# Shaping a nanobody against an RNA 2'-phosphotransferase

The starting design is a 125-residue nanobody with no settled position on its target, an RNA 2'-phosphotransferase from unclassified Chloroflexota. Every structure and binding effect here is computed rather than measured.

Target sequence: MENHETAQENTGLSPRLVKLSKFLSLLLYHRSARFPIPLDEEDYANLDQVLRILKGLPNFRWAGRGDVETVVNTQGRRRFEIDNEGIRIRALRGHETPDATED

Starting nanobody: QVQLVESGGGSVQAGGSLRLSCAASGYTFDINAIGWFRQAPGKEREGVAALDDVLDSTYYADSVKGRFTVSLDNAKNTVYLQMNSLKPEDTALYYCAAVHALIYDALNPGNYDYWGQGTQVTVSA

This is the structural model for those sequences.
């Protein structure tokens, strides 16, 4: 049975890492009220706090720093950025989405 | 921008079954919840069933529990509502809705940003 969610393109992420990427978007980009996390002046959240939230969720207890780093570094479109010190993470906005009508 | 298209509605006698489909297109990567809602003439739109794909949770209105099942086919970007043991009171226009971030109360239509046009379900006695 074919996996059509990735449109037959190899994203470089396993299915559970795709779900992790979706959760990071919920947390950092969409700013879900269910998981409030403070952002600093540069729109970064504390990465250890993100990891602690993941540990508190049964669906994501498996996810560690390495898994988050894989999500950040593997995608053809950059959706997230970890700072140079490896302490903070933020969602990237606007500039990574083409002006074409992807919708 | 997310487009939702419902299909699979129709007429059926009480006790019968139908399966509704909701095909999603556009920017769907960050869709975290999809729900089914219905509206009978003269009534307010009400939540029927919903799925939170991030947390793998499903929600059902009490009136449909045990009879309706919501499911997701990730390969087709399609959400289904399997409706069994249909009753005349299930007659309504059924809508699919989606949201990027589900805040609370998955069956509250006010929490959903994108809506389909609806598909009619009619259940005769």
């Amino acid at each position: 049975m074919e996996n059509h969610e990735t449109a037959q393109e190899n994203t470089g992420l396993s299915p559970r890492l795709v779900k992790l990427s979706k959760f990071l978007s919920l947390l950092l980009y969409h700013r879900s009220a269910r998981f409030p996390i403070p952002l600093d002046e540069e729109d970064y959240a504390n990465l250890d706090q993100v990891l602690r939230i993941l540990k508190g969720l049964p669906n994501f207890r498996w996810a560690g720093r390495g898994d988050v780093e894989t999500v950040v570094n593997t995608q053809g479109r950059r959706r997230f950025e970890i700072d140079n010190e490896g302490i903070r993470i933020r969602a990237l906005r606007g500039h990574e989405t083409p002006d074409a009508t992807e919708d | 921008q997310v487009q939702l298209v419902e299909s699979g509605g129709g007429s059926v006698q009480a006790g019968g079954s139908l399966r509704l489909s909701c095909a999603a297109s556009g920017y769907t990567f960050d869709i975290n919840a999809i729900g089914w809602f219905r509206q009978a003439p003269g009534k307010e739109r009400e939540g029927v069933a919903a799925l939170d794909d991030v947390l793998d949770s499903t929600y059902y209105a009490d009136s449909v529990k045990g009879r309706f099942t919501v499911s997701l086919d990730n390969a087709k970007n399609t959400v289904y509502l399997q409706m069994n043991s249909l009753k005349p009171e299930d007659t309504a226009l059924y809508y699919c809705a989606a949201v990027h971030a589900l805040i609370y109360d998955a069956l509250n239509p006010g929490n959903y940003d994108y809506w389909g046009q609806g598909t009619q379900v009619t259940v005769s006695a």

Numbering runs sequentially along each chain, without an antibody scheme. Each candidate makes replacements in the current lead, the best design so far.

## The three binding loops

Say we put D53Y/I103V into the binder. Is the prediction a gain, a loss or no real change in binding?

Result: Loss. CDR2 trades an acid for an aromatic ring, and CDR3 loses a little bulk. Neither design docks convincingly, so contacts offer no explanation.

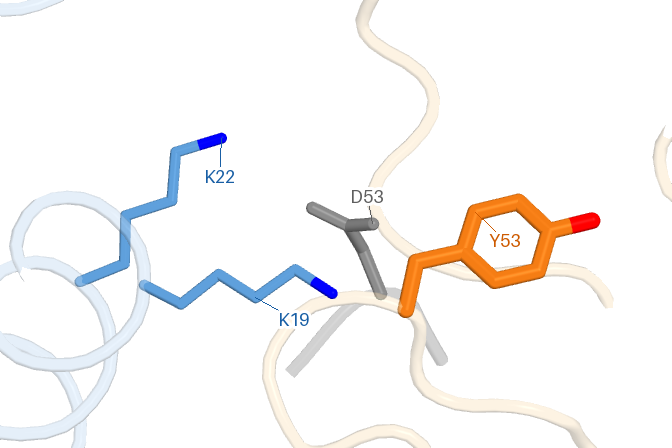
D53Y near target K19 and K22, with the old side chain gray, the new one orange and target residues blue. These views use one predicted model apiece and draw its polar contacts as dashes; some don't hold up in repeat predictions, and the text doesn't count them.

What is the predicted effect of Y27D/D52G/L102Y on binding?

Result: Negative. CDR1 gains an acid, CDR2 gains a flexible glycine and CDR3 gains a ring, but the pose stays uncertain.

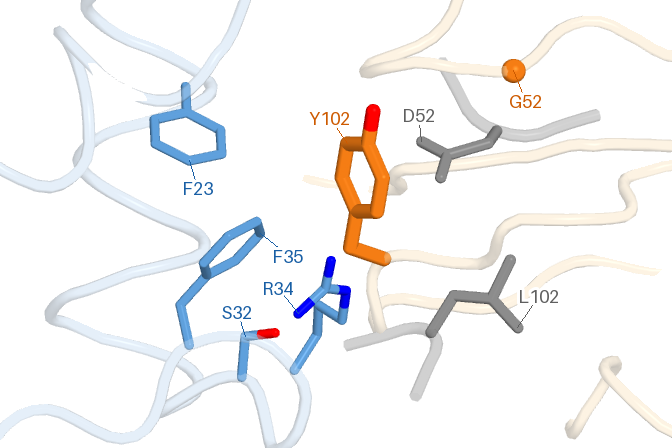
L102Y and D52G with target F23, S32, R34 and F35.

Does D30N/L55Q improve or worsen modelled binding?

Result: Worsens it. Neutral amides replace a CDR1 acid and a CDR2 leucine, with no reliable interface to interpret.

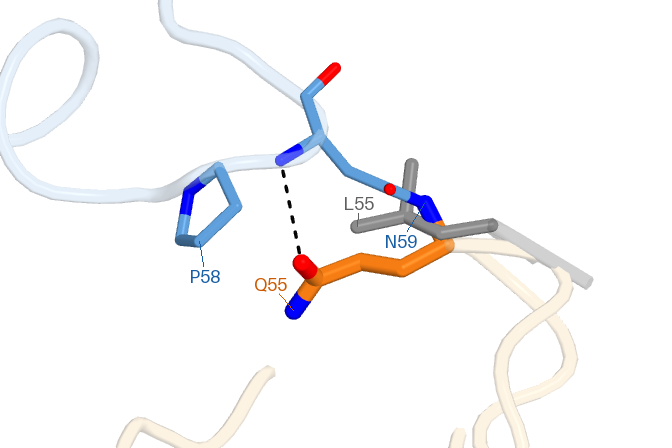
L55Q with target P58 and N59.

Suppose we introduce N32R/D52N/Y104R. Gain, loss or no real change in computed binding?

Result: Loss. All three loops become more positive without finding a definite site.

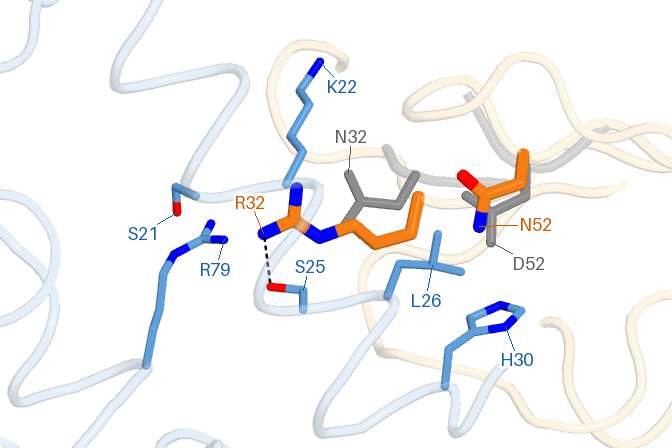
N32R and D52N with target K22, S25, L26, H30 and R79.

How does D30S/D56N affect predicted binding?

Result: Negatively. Acids in CDR1 and CDR2 become neutral polar residues, and placement remains unresolved.

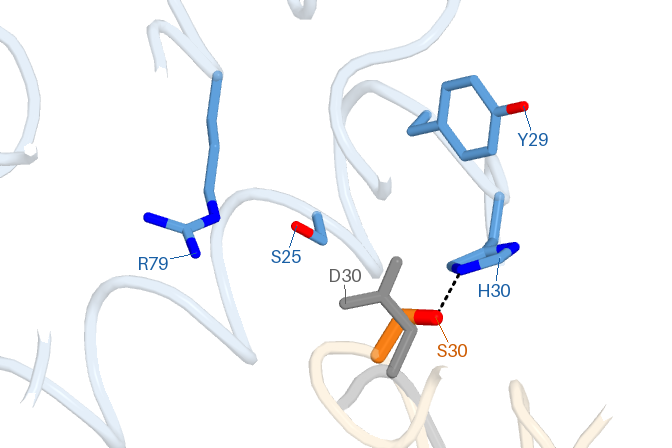
D30S with target S25, Y29, H30 and R79.

Is Y27L/V54K expected to improve or worsen binding?

Result: Worsen it. CDR1 loses a ring and a hydrophobic CDR2 position takes a charge, again without dependable contacts.

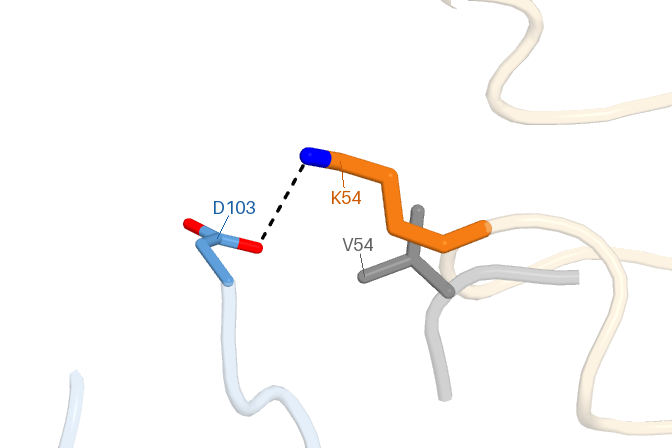
V54K with target D103.

Say we make L55N/Y104E. Is a gain, a loss or no real change predicted?

Result: Loss. Polar side chains replace packing surface in CDR2 and CDR3, but the docking is too doubtful to show a cause.

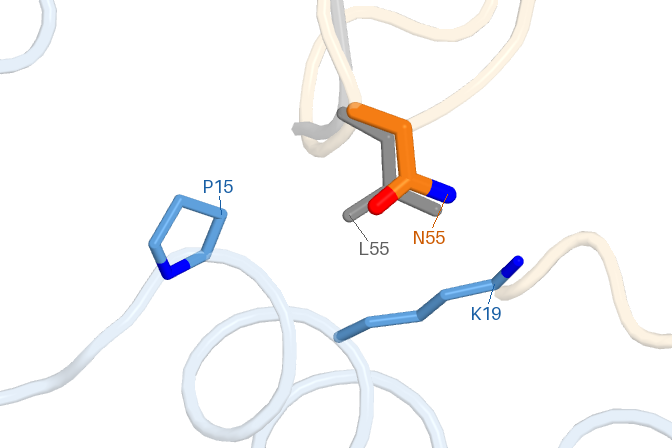
L55N with target P15 and K19.

What is the modelled effect of F29Y/L55F/D56H on binding?

Result: Negative. A hydroxyl in CDR1 and two rings in CDR2 leave the pose unsettled. The starting design is still the current lead.

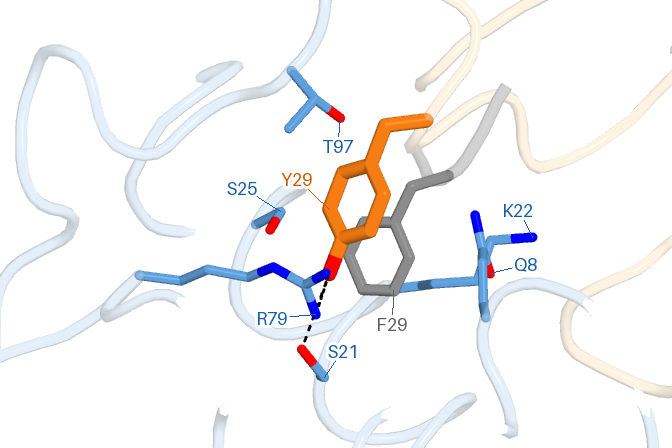
F29Y with target S21, K22, S25 and R79.

Does F29Q/H100K improve or worsen predicted binding?

Result: Improves it greatly. The binder now has a defined pose. In CDR1, Q29 makes a backbone hydrogen bond to target K22, while K100 in CDR3 forms a salt bridge with target D99. Lysine is more reliably charged than histidine, which may help, but the two replacements cannot be credited separately. Both enter the current lead.

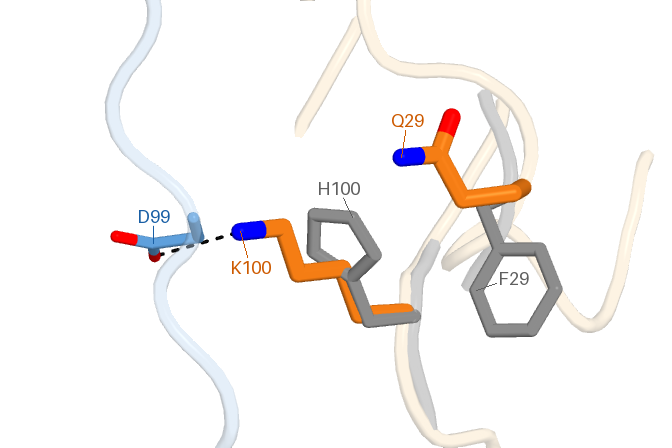
F29Q and H100K with target D99.

## Around target K19 and R34

Suppose we add Y27T/D56I. Gain, loss or no real change in predicted binding?

Result: A large loss. Binder Y27 has no consistent partner in the current lead, whereas D56 pairs with target K19 and rests against N59. Isoleucine cannot keep that salt bridge, which may be why the pose becomes uncertain.

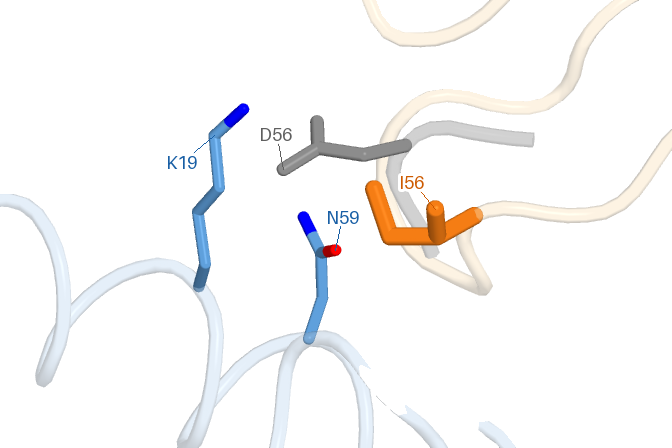
D56I with target K19 and N59.

What is the computed effect of N32T/D52V/D56P on binding?

Result: Strongly negative. In the current lead, binder N32 hydrogen-bonds to target K22, and binder D52 and D56 pair with target R34 and K19. The candidate has no clear pose. Removing both acids is a plausible cause, though proline could also distort CDR2.

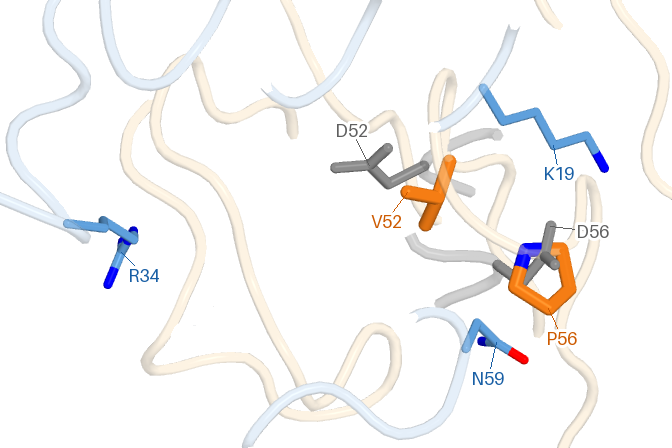
D56P and D52V with target K19, R34 and N59.

Is D52S/K100R/Y104Q predicted to improve or worsen binding?

Result: Improve it. Binder Y104 lies against target A33; Q104 instead meets target F35 and makes a main-chain hydrogen bond with R34. Binder positions 52 and 100 give up their salt bridges, leaving S52 without a regular partner and R100 just grazing target L26.

The pose shifts. Binder D53 gains a salt bridge to target K22, while binder V54 and L55 settle against target L26 and L57. Binder V54, D56 and A101 lose contacts with target F60, K19 and H30, respectively. The new fit seems to outweigh the lost charge pairs, and all three replacements carry forward.

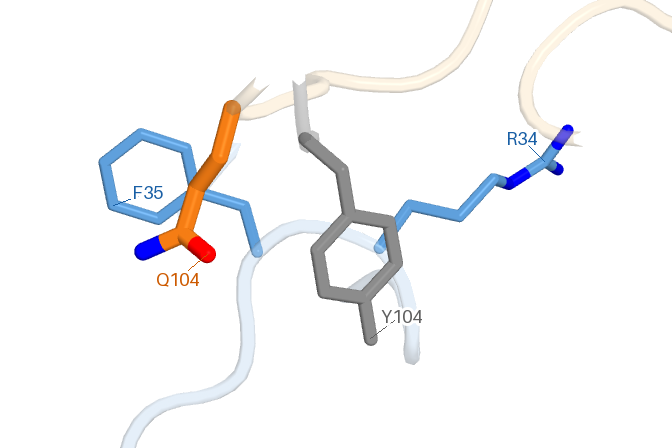
Y104Q with target R34 and F35.

## The hydrophobic patch and its rim

Say we introduce V54T/L102V. Gain, loss or no real change in modelled binding?

Result: A large loss. In the current lead, V54 nestles against target K22, F23 and L26, and binder L102 covers target F23, L26, L27 and F35. The candidate no longer docks reliably. Threonine brings a hydroxyl to a largely oily surface and valine has less reach than leucine, so either could spoil the fit.

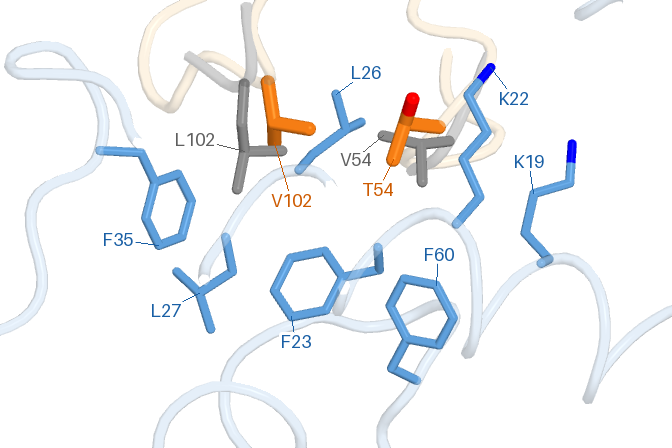
L102V and V54T with target F23, L26, L27, F35 and F60.

What is the predicted effect of D53E/Q104N?

Result: Positive. Binder D53 pairs with target K19 and K22, while the longer E53 keeps only K22. The shorter N104 exchanges contacts with target R34 and F35 for packing against A33 and a hydrogen bond to its backbone.

The pose moves again, costing binder L55 its hydrogen bond to target N59, and binder I103 and N111 their contacts with target R34. Binder D30, however, now engages target H30 and forms a salt bridge with R79, so the benefit may be partly indirect. This becomes the current lead.

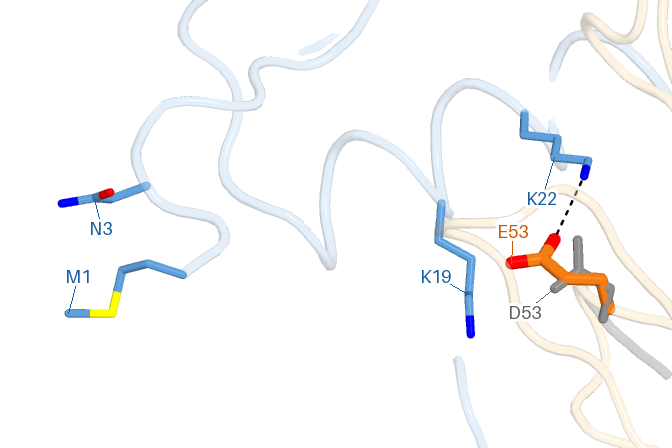
D53E with target M1, N3, K19 and K22.

## Around target H30 and R79

Does S52D/R100K improve or worsen computed binding?

Result: Worsens it sharply. In the current lead, S52 has no lasting contact and R100 leans on target H30. The candidate loses its defined pose, although both incoming residues appear in an earlier lead. The contacts alone do not explain this.

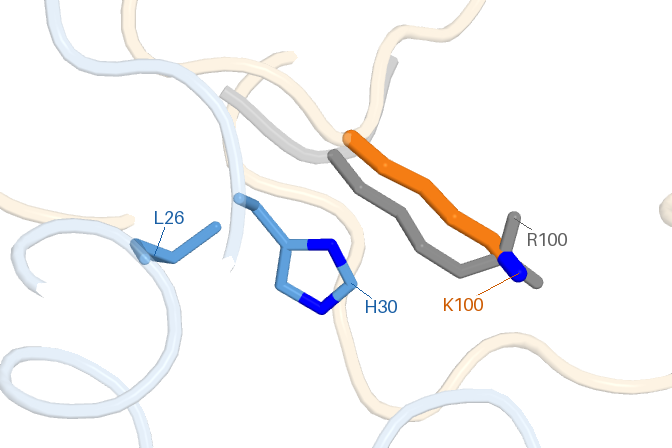
R100K with target L26 and H30.

Suppose we make A33S/R100K. Gain, loss or no real change in predicted binding?

Result: No real change. Binder position 33 has no stable target contact either way. K100 keeps the packing against target H30 and adds a salt bridge to E96, while CDR1 picks up contacts at the target's N-terminus. The current lead stays. Since lysine looks tolerable here, S52D is the likelier cause of the previous loss, perhaps because the shifted pose no longer accommodates that acid.

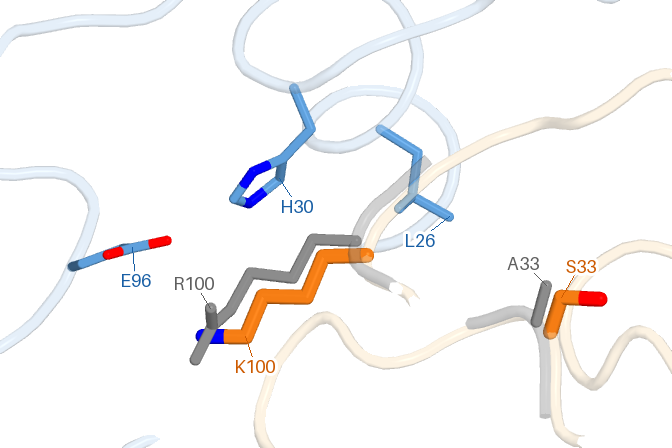
R100K and A33S with target L26, H30 and E96.

What is the expected effect of Q29R/N32F on binding?

Result: Strongly negative. Binder Q29 hydrogen-bonds to target E9; R29 instead bonds to target S21 and S25 and presses against R79, bringing two positive charges together. Binder F32 touches target L26, as N32 does. The salt bridge from binder D30 to target R79 disappears, along with hydrogen bonds from binder I31 and N104. Repulsion is a reasonable suspect, though the bulkier F32 may contribute.

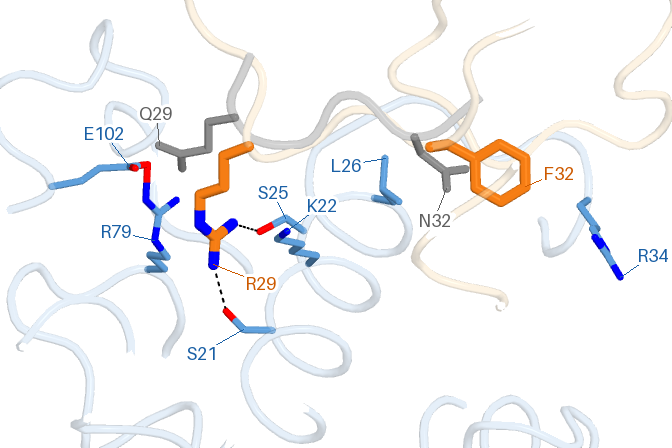
Q29R and N32F with target S21, S25, L26 and R79.

## The whole interface

The best design is the lead produced by D53E/Q104N. It differs from the start by F29Q/D52S/D53E/H100R/Y104N, has a well-defined modelled interface and is predicted to bind far better.

Final nanobody: QVQLVESGGGSVQAGGSLRLSCAASGYTQDINAIGWFRQAPGKEREGVAALSEVLDSTYYADSVKGRFTVSLDNAKNTVYLQMNSLKPEDTALYYCAAVRALINDALNPGNYDYWGQGTQVTVSA

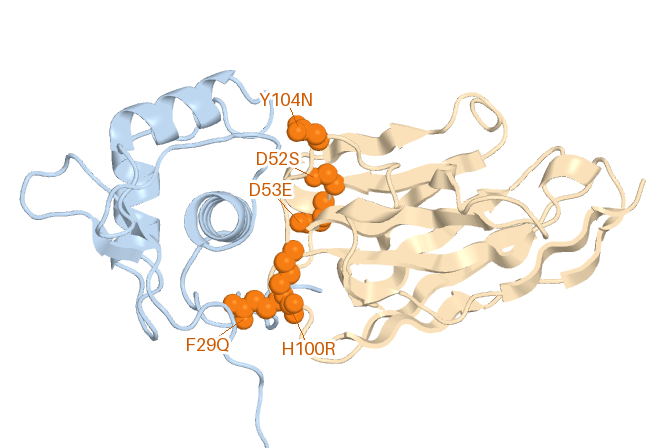
The final complex, with the target pale blue, the binder pale orange and side chains that differ from the start as orange spheres.

The predictions favor a hydrophobic centre, with binder V54, L55 and L102 covering the patch around target F23 and L26. L102 also makes main-chain hydrogen bonds with target R31, A33 and R34, beside a compact amide at binder position 104.

Around that centre, they favor acids facing the target's basic residues: in the final model, binder D30, E53 and D56 pair with target R79, K22 and K19. Binder D113 adds a bridge to target R31. A neutral amide at binder position 29 reaches target E9, serine suits position 52 in this pose, and a long basic side chain at position 100 lies against target H30.

Because the replacements come in groups, the warnings are inferences. The predictions argue against shrinking the hydrophobic centre or making it polar, putting nonpolar residues at binder position 56, and placing positive charge beside target R79. An extra salt bridge does not guarantee a gain, and the favored designs match the rim's charges while keeping the central packing intact.